# Redesigning a nanobody against CheC

The target is the chemotaxis protein CheY-P-specific phosphatase CheC, from Cytophagales.

Target sequence: MIADLNDSEMKVATKLIFDGLSMAKASMEQILQSPVSIEQIDYVNAELETSRFGGANQDVHLIKTELMGELKGTSHLIFSEKEVSKLYEACLPEKIVKDDSKESMIMKLGFLTEIDNMVSAAVITEFSNFLGVEIYGNVPSLKVLKATELNDFIDKESSEFESMIHFKAVLHGKELDICPDFIWVFHNKFVDKIKDLV

Starting nanobody, numbered sequentially along the chain: QVQLVESGGGLVQAGASLRLSCAASGSISDNIFGVLGWYRQAPGKQRELVAAILVKYGKLNYADSVKGRFTISRDRAKNMVYLQMNSLKPEDTAVYYCNFQFLRGGVVYDSWGQGTQVTVSS

A model of the two together, with the target as the first chain:
Amino acid sequence: MIADLNDSEMKVATKLIFDGLSMAKASMEQILQSPVSIEQIDYVNAELETSRFGGANQDVHLIKTELMGELKGTSHLIFSEKEVSKLYEACLPEKIVKDDSKESMIMKLGFLTEIDNMVSAAVITEFSNFLGVEIYGNVPSLKVLKATELNDFIDKESSEFESMIHFKAVLHGKELDICPDFIWVFHNKFVDKIKDLV
Amino acid sequence: QVQLVESGGGLVQAGASLRLSCAASGSISDNIFGVLGWYRQAPGKQRELVAAILVKYGKLNYADSVKGRFTISRDRAKNMVYLQMNSLKPEDTAVYYCNFQFLRGGVVYDSWGQGTQVTVSS
């Protein structure tokens, strides 16, 4: 929630977020080798509907990166099971995609983690430069959740941030027909840094 | 941190072949997550993908306009990436750039060569 910003501060905040998302878009385009668009930016409501994933009992892959250093926060890159399958087919060798071995599964999950790592690192670098602060991402973690558990998981993981500020966006890969959700939750010190730049 | 140098461009007639080379100054390990490939830019047009390799996983990607005519490959021992261009057309005329965008130590690097001119006469 960006509730305490005046018009000038809001302009800085939206520019920061859009510049970060532009870097995420570029990184995703490189990985997918196809166009990506930033869609459905929401600065107020980060809640996700289970219908987006095909129903309450569907598995969802969530990759989390903790923001460390001078500012704290968490990013979440979220794929439906169908989107995970599309990514594997588009980006991995057929031999790995069709292989059900433990080794191939480690590579598949590692690939999803690498996507988040590259995308989140690009955003963090932009935030660091924009705000003039030293920040970095921790090692990403991957979690498989039921769609119905997703909002509570994000809220619980972020509950330690008093007066949380967040945004949600969709990184639409048109050619693959995927719409991963990208959710950031920030510690309130981000607001202080934005106000310092006005 | 990785320097890229292209070579092999030139003037050729339509239907000819060329092989472009890109020498990397640093090691490109198969454990590095990144995209290594060739882009081109014709006069007055935007830079476009020609061919790419998703390093670590080995997936190849080609622009529709070059599928079946161009082949990307690597010599890992020599830190080289190649673009074999067959059945060249006048519309393939462009400056060709080698590019490597990769993740190292939590930072994304984006390295570009200076480019090599390919001109295909009708």

All structures and binding effects described here are computed predictions, not measurements.

## The CDR2 loop

What does Y57V+F102H do to the starting nanobody? Predicted affinity falls sharply. Y57, in CDR2, normally rests against the target's L92, M107 and F111 and hydrogen bonds to the F111 backbone, while F102 in CDR3 only grazes the target's M118. The mutant cannot be placed reliably on the target, so its contacts are unknown, but valine may be too short to cover that hydrophobic patch.

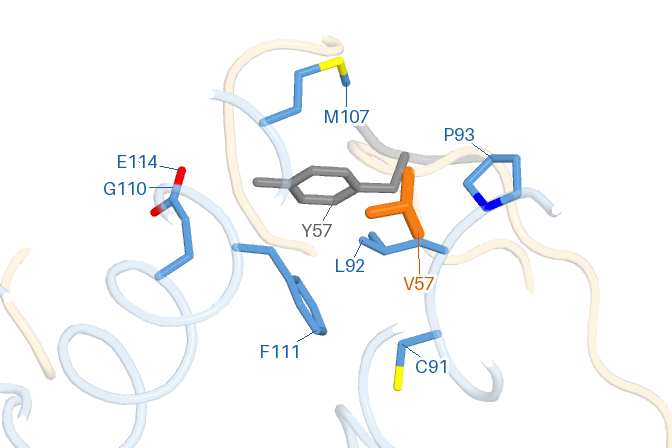
Y57V overlaid on the earlier design's pose near the target's L92, M107 and F111, with the old side chain gray, the new one orange and target residues blue. Only one of the repeated predictions is pictured each time, with dashes for its possible hydrogen bonds; only those that persist from model to model count as bonds in the text.

Does Y57V+F102A behave differently? It too scores far below the start, with no dependable binding pose. Suspicion falls on the shared loss of the tyrosine, although both mutants also remove the F102 ring, which could help shape CDR3.

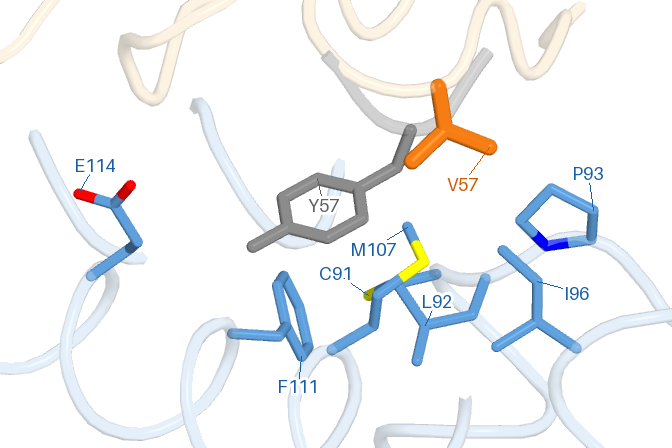
Y57V overlaid on the earlier design's pose, beside the target's L92, I96, M107 and F111.

And F33L+Y57F? Predicted affinity is again much lower, and the pose is uncertain. Position 57 keeps its ring but gives up the hydroxyl. In CDR1, leucine replaces a phenylalanine that sits against the target's I31, F111, E114 and M118, and it may fill that largely hydrophobic space less well.

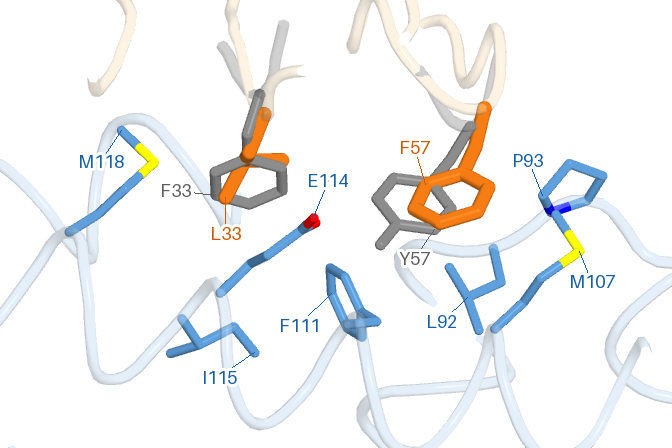
F33L and Y57F with the target's L92, M107, F111, E114 and M118.

## CDR3 and the neighbouring loops

How does K59L+L103V fare? It scores well below the start. K59 in CDR2 lies along the target's C91 and L92, and L103 in CDR3 meets the target's N117 and M118. One replacement removes a charge and the other shortens a hydrophobic side chain, but with no trustworthy model of the complex, their effects cannot be separated.

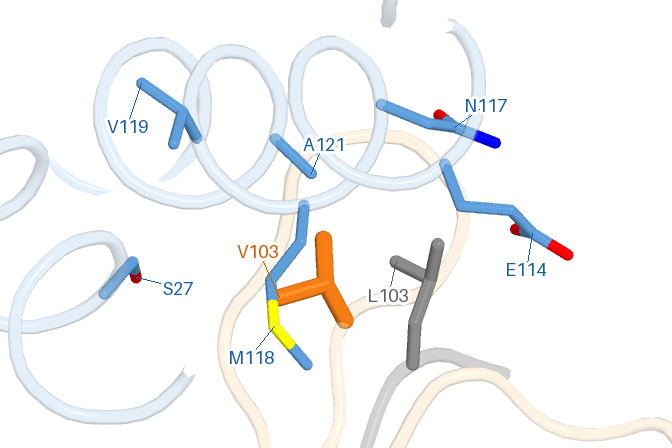
L103V overlaid on the earlier design's pose, near the target's N117, M118 and A121.

What about F102Q+L103F, which moves a CDR3 ring along by one position? Predicted affinity falls steeply, and no clear pose emerges. Phenylalanine may be too bulky where L103 meets the target's N117 and M118. Alternatively, F102 may matter more than its slight contact suggests, since every mutant replacing it has done poorly.

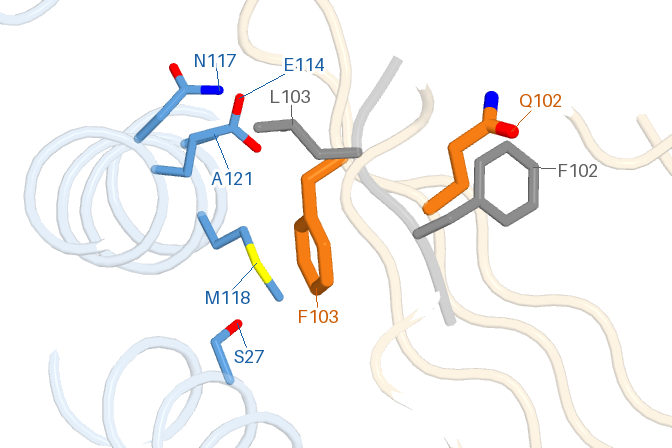
F102Q and L103F beside the target's E114, N117, M118 and A121.

Where does F33I+V107I land? Far below the start, without a reliable placement. The binder's V107 has no consistent contact with the target, making F33I the likelier cause. Like leucine, isoleucine is hydrophobic but lacks the broad, flat face that F33 presents to the target's I31, F111 and M118.

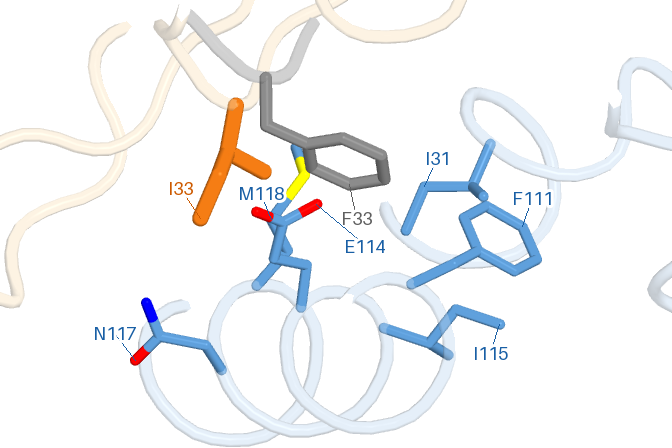
F33I among the target's I31, F111, E114 and M118.

## The target's F111 patch and Q30 helix

What happens with Y57F+Q101K? Predicted affinity is higher, and this mutant becomes the best design so far. F57 loses the hydrogen bond to the target's F111 backbone, but keeps the contacts with L92, M107 and F111 and adds G110 and E114. In CDR3, K101 touches the target's Q30 as the glutamine did, and also reaches S27.

A plain ring may settle more snugly into the hydrophobic patch, and the longer lysine may cover more of the helix. Either could supply the gain. Y57F is tolerated here, which points toward F33L as the trouble in the earlier pairing.

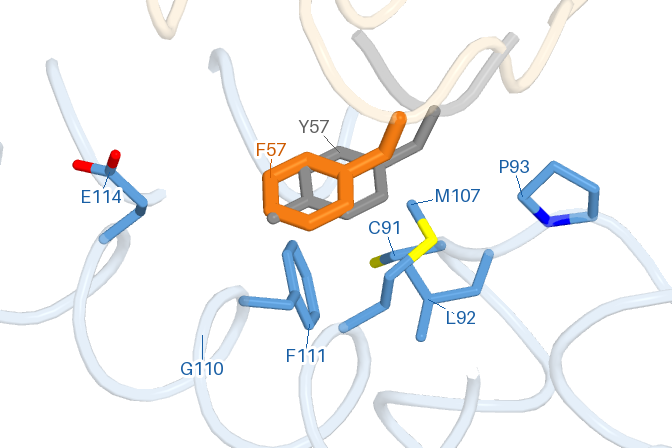
Y57F with the target's L92, M107, G110, F111 and E114.

With both replacements carried forward, what does K101A+G105D do? Predicted affinity falls a long way, and the pose becomes uncertain. Alanine is probably too short to reach the target's S27 and Q30. The binder's G105 makes no lasting contact, but aspartate would restrict its backbone and bring a negative charge toward a target that is acidic overall.

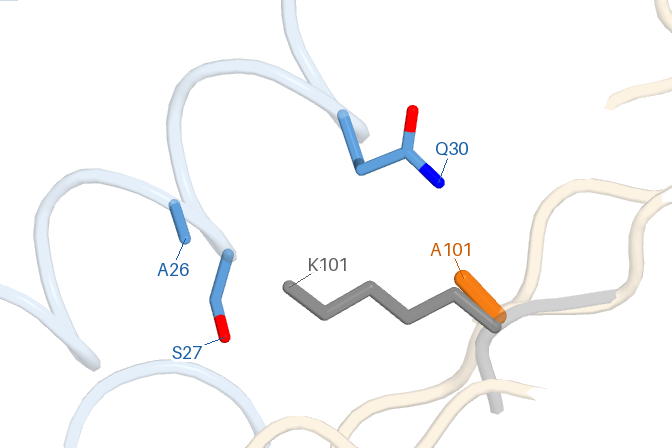
K101A overlaid on the earlier design's pose, beside the target's A26, S27 and Q30.

## CDR3 along the target's N117 and A121

How does L103R+G106F compare? It scores far below the best design so far and has no convincing pose. Arginine puts a long, charged side chain where leucine meets the target's N117 and M118, and phenylalanine adds a ring where glycine only brushes the target's A121. A charge beside the methionine could be costly, though the ring might also fit poorly.

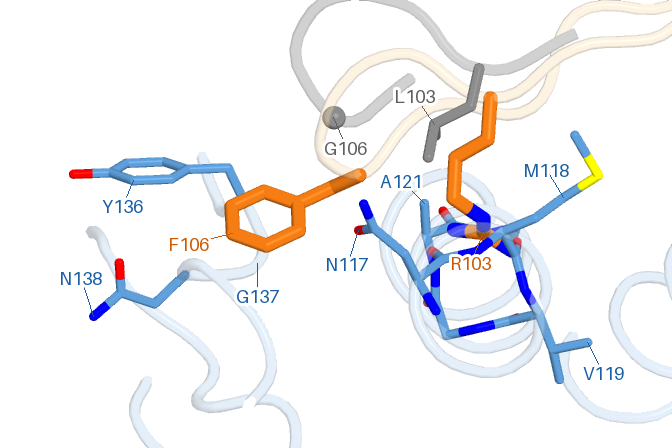
L103R and G106F overlaid on the earlier design's pose, near the target's N117, M118, A121 and Y136.

And L103V+G106W, at the same positions? Predicted affinity rises, making this the best design so far. V103 preserves the contacts with the target's N117 and M118. W106 reaches well beyond A121 to the target's T65, N117, I124, Y136, G137 and P140. It also hydrogen bonds to the G137 backbone, and through its own backbone to the target's T125.

Nearby, the binder's K101 gains contact with the target's M118, and the G105 backbone forms a hydrogen bond to the target's N117. Tryptophan seems well suited to this site between helix and strands, since it offers a large hydrophobic surface and an NH donor that phenylalanine lacks. The contacts suggest it drives the gain, but the smaller valine may help the loop settle.

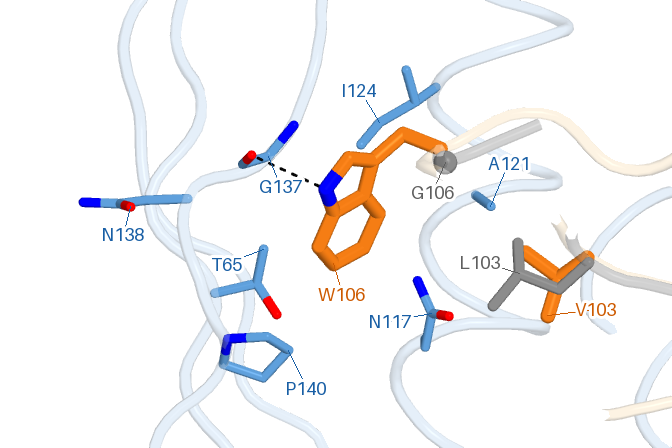
L103V and G106W with the target's T65, N117, A121, I124, G137 and P140.

Starting from this new design, what does N61V+V103L do? Predicted affinity is much lower, with no well-defined pose. In CDR2, N61 sits against the target's Q33, and valine makes that polar neighbour nonpolar. Leucine at 103 occupied the N117 and M118 site in earlier designs, but may crowd the loop now that W106 is present.

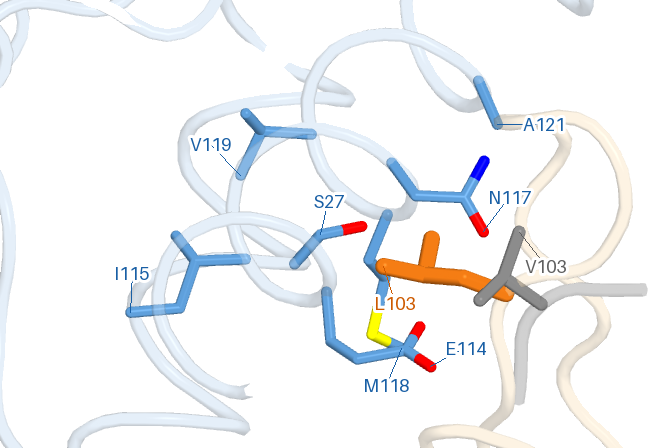
V103L overlaid on the earlier design's pose, near the target's N117, M118 and A121.

## CDR2 and the flanks of CDR3

What comes of F57W+K59V? The mutant scores far below the best design so far and cannot be positioned with confidence. Tryptophan may be too large for the space F57 occupies among the target's L92, M107, F111 and E114. Valine also removes the long lysine side chain, which in the current design runs along the target's C91, L92 and P93.

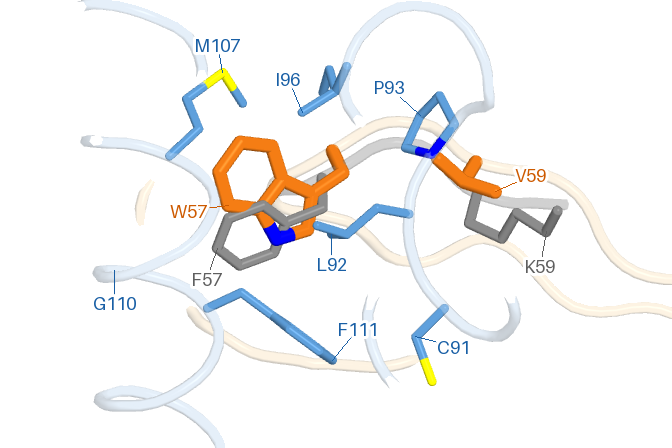
F57W and K59V overlaid on the earlier design's pose, near the target's C91, L92, P93, M107 and F111.

How about N61D+V108F? Predicted affinity falls heavily, and the model offers no firm pose. Aspartate keeps the shape of N61 but places a charge beside the target's Q33. V108, in CDR3, nestles against the target's M118, A121 and A122, where a ring could push the loop away from the helix.

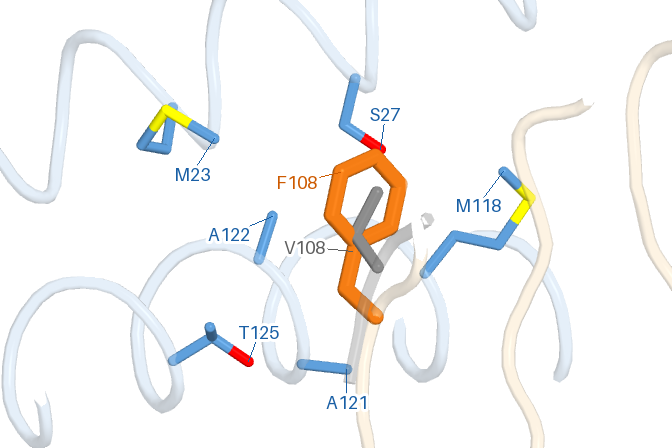
V108F beside the target's M118, A121, A122 and T125.

What does K59R+G105S change? Predicted affinity is far lower, though this mutant does have a pose to inspect. R59 keeps contact with the target's C91 and shifts toward A90, hydrogen bonding to its backbone, but leaves L92 and P93. S105 loses the glycine's backbone hydrogen bond to the target's N117.

The binder's L54 also loses a contact with the target's F111, and V108 loses M118. The new hydrogen bond apparently cannot make up for a looser fit across both loops.

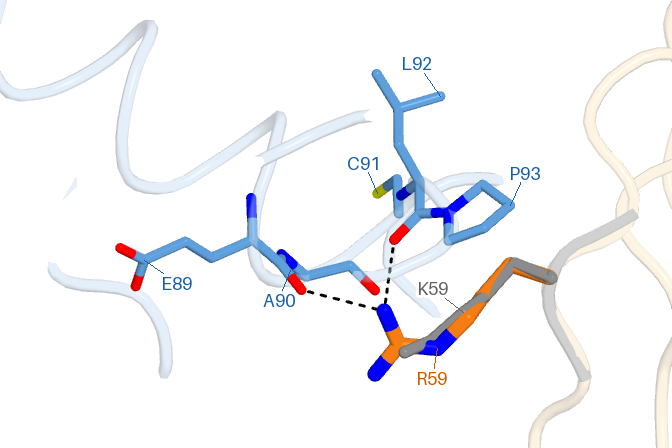
K59R with the target's A90, C91, L92 and P93.

## Around the target's M118 and Q30

What if V103L+V108F are tried together? The pair scores far below the best design so far, with its placement unresolved. Both valines touch the target's M118, so enlarging them may overfill that area. Each replacement has already appeared in a poor mutant, which fits a preference for compact side chains without proving it for either position.

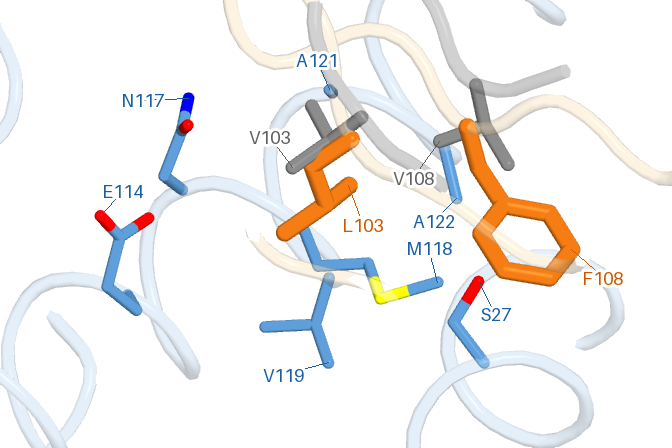
V103L and V108F overlaid on the earlier design's pose, near the target's N117, M118, A121 and A122.

How does F33W+V108N do? Predicted affinity falls markedly, and no credible pose results. Tryptophan keeps position 33 aromatic but may be too wide for the space among the target's I31, F111, E114 and M118. Asparagine, meanwhile, brings a polar amide to the nonpolar surface that V108 covers.

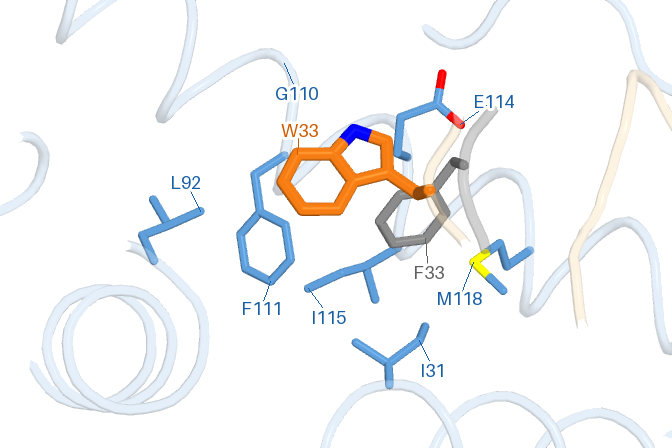
F33W among the target's I31, F111, E114 and M118.

And V35Q+N61F? This mutant also has a much lower predicted affinity and an uncertain pose. V35, in CDR1, touches the target's Q30, which already hydrogen bonds to the binder's Y39 and N99, and a longer polar side chain could disturb that arrangement. Phenylalanine at 61 adds hydrophobic bulk beside the target's Q33.

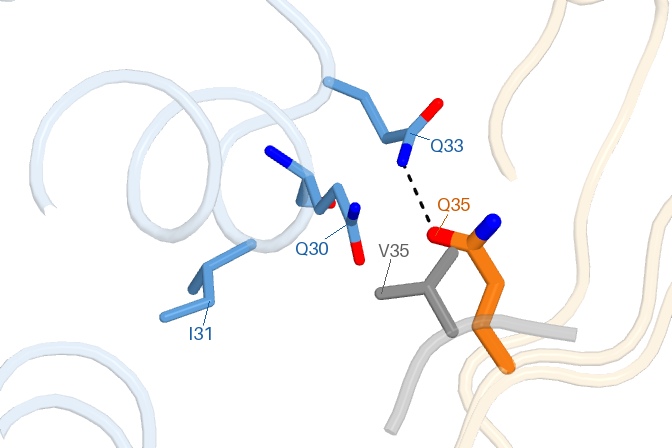
V35Q beside the target's Q30, I31 and Q33.

What is the effect of F57M+V108T? Predicted affinity is lower, by a clear but less drastic margin. M57 retains the target's L92 and F111 but loses M107 and E114, while T108 holds A121 and A122 but loses M118. Elsewhere, the binder's L54 and K59 part from the target's F111 and P93 respectively, and N99 loses its hydrogen bond to the target's Q30.

A flexible methionine probably covers the patch less fully than a ring. Threonine matches valine's shape, but its hydroxyl may suit these nonpolar neighbours less well.

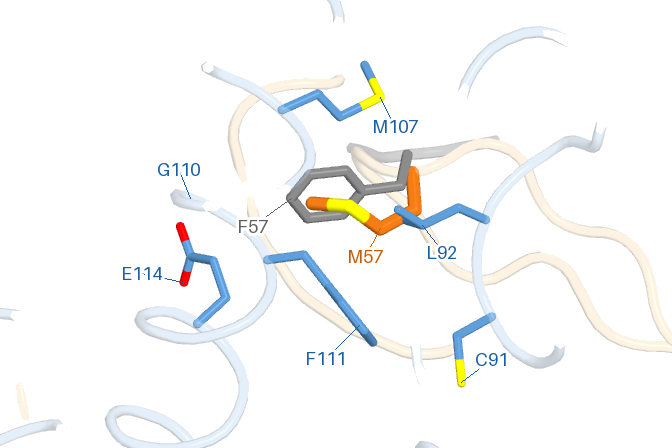
F57M with the target's L92, M107, F111 and E114.

## What CheC wants from a binder

The best design overall carries Y57F+Q101K+L103V+G106W. Its predicted affinity is far higher than that of the starting nanobody, and its interface is modelled with confidence.

Final sequence: QVQLVESGGGLVQAGASLRLSCAASGSISDNIFGVLGWYRQAPGKQRELVAAILVKFGKLNYADSVKGRFTISRDRAKNMVYLQMNSLKPEDTAVYYCNFKFVRGWVVYDSWGQGTQVTVSS

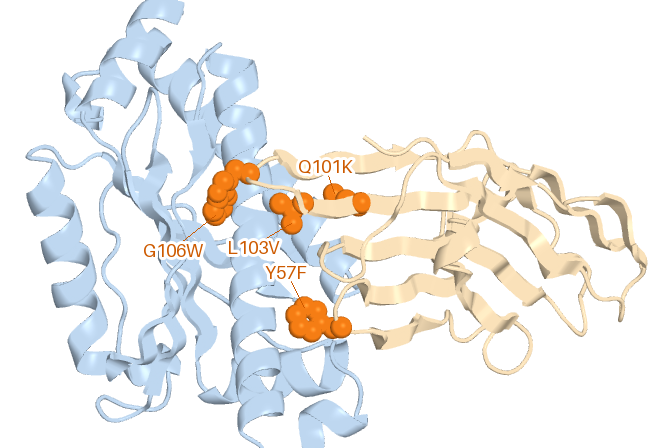
The whole final complex, with the target pale blue, the binder pale orange and the side chains that differ from the start as orange spheres.

Because the replacements came in pairs, preferences at single positions remain inferences. The predictions favor phenylalanine at binder positions 33 and 57, covering the hydrophobic surface around the target's F111. In CDR3, they favor tryptophan at 106 to reach the target's I124, Y136, G137 and P140, glycine at 105 for the backbone bond to N117, and compact valines at 103 and 108 against M118.

Around this core, the favored binder has lysine at 101 along the target's S27 and Q30, lysine at 59 along C91 to P93, and asparagine at 61 beside Q33. It also keeps V35, Y39 and N99 around the target's Q30, and the K56 salt bridge to the target's E114, although Y39, N99 and K56 were never varied.

The predictions argue against aliphatic residues or tryptophan at 33 and 57, bulky or charged residues at 103, large or polar ones at 108, and any side chain at 105. Even conservative swaps appear in mutants with much lower predicted affinity, so this target seems to ask for the right shape as well as the right chemistry.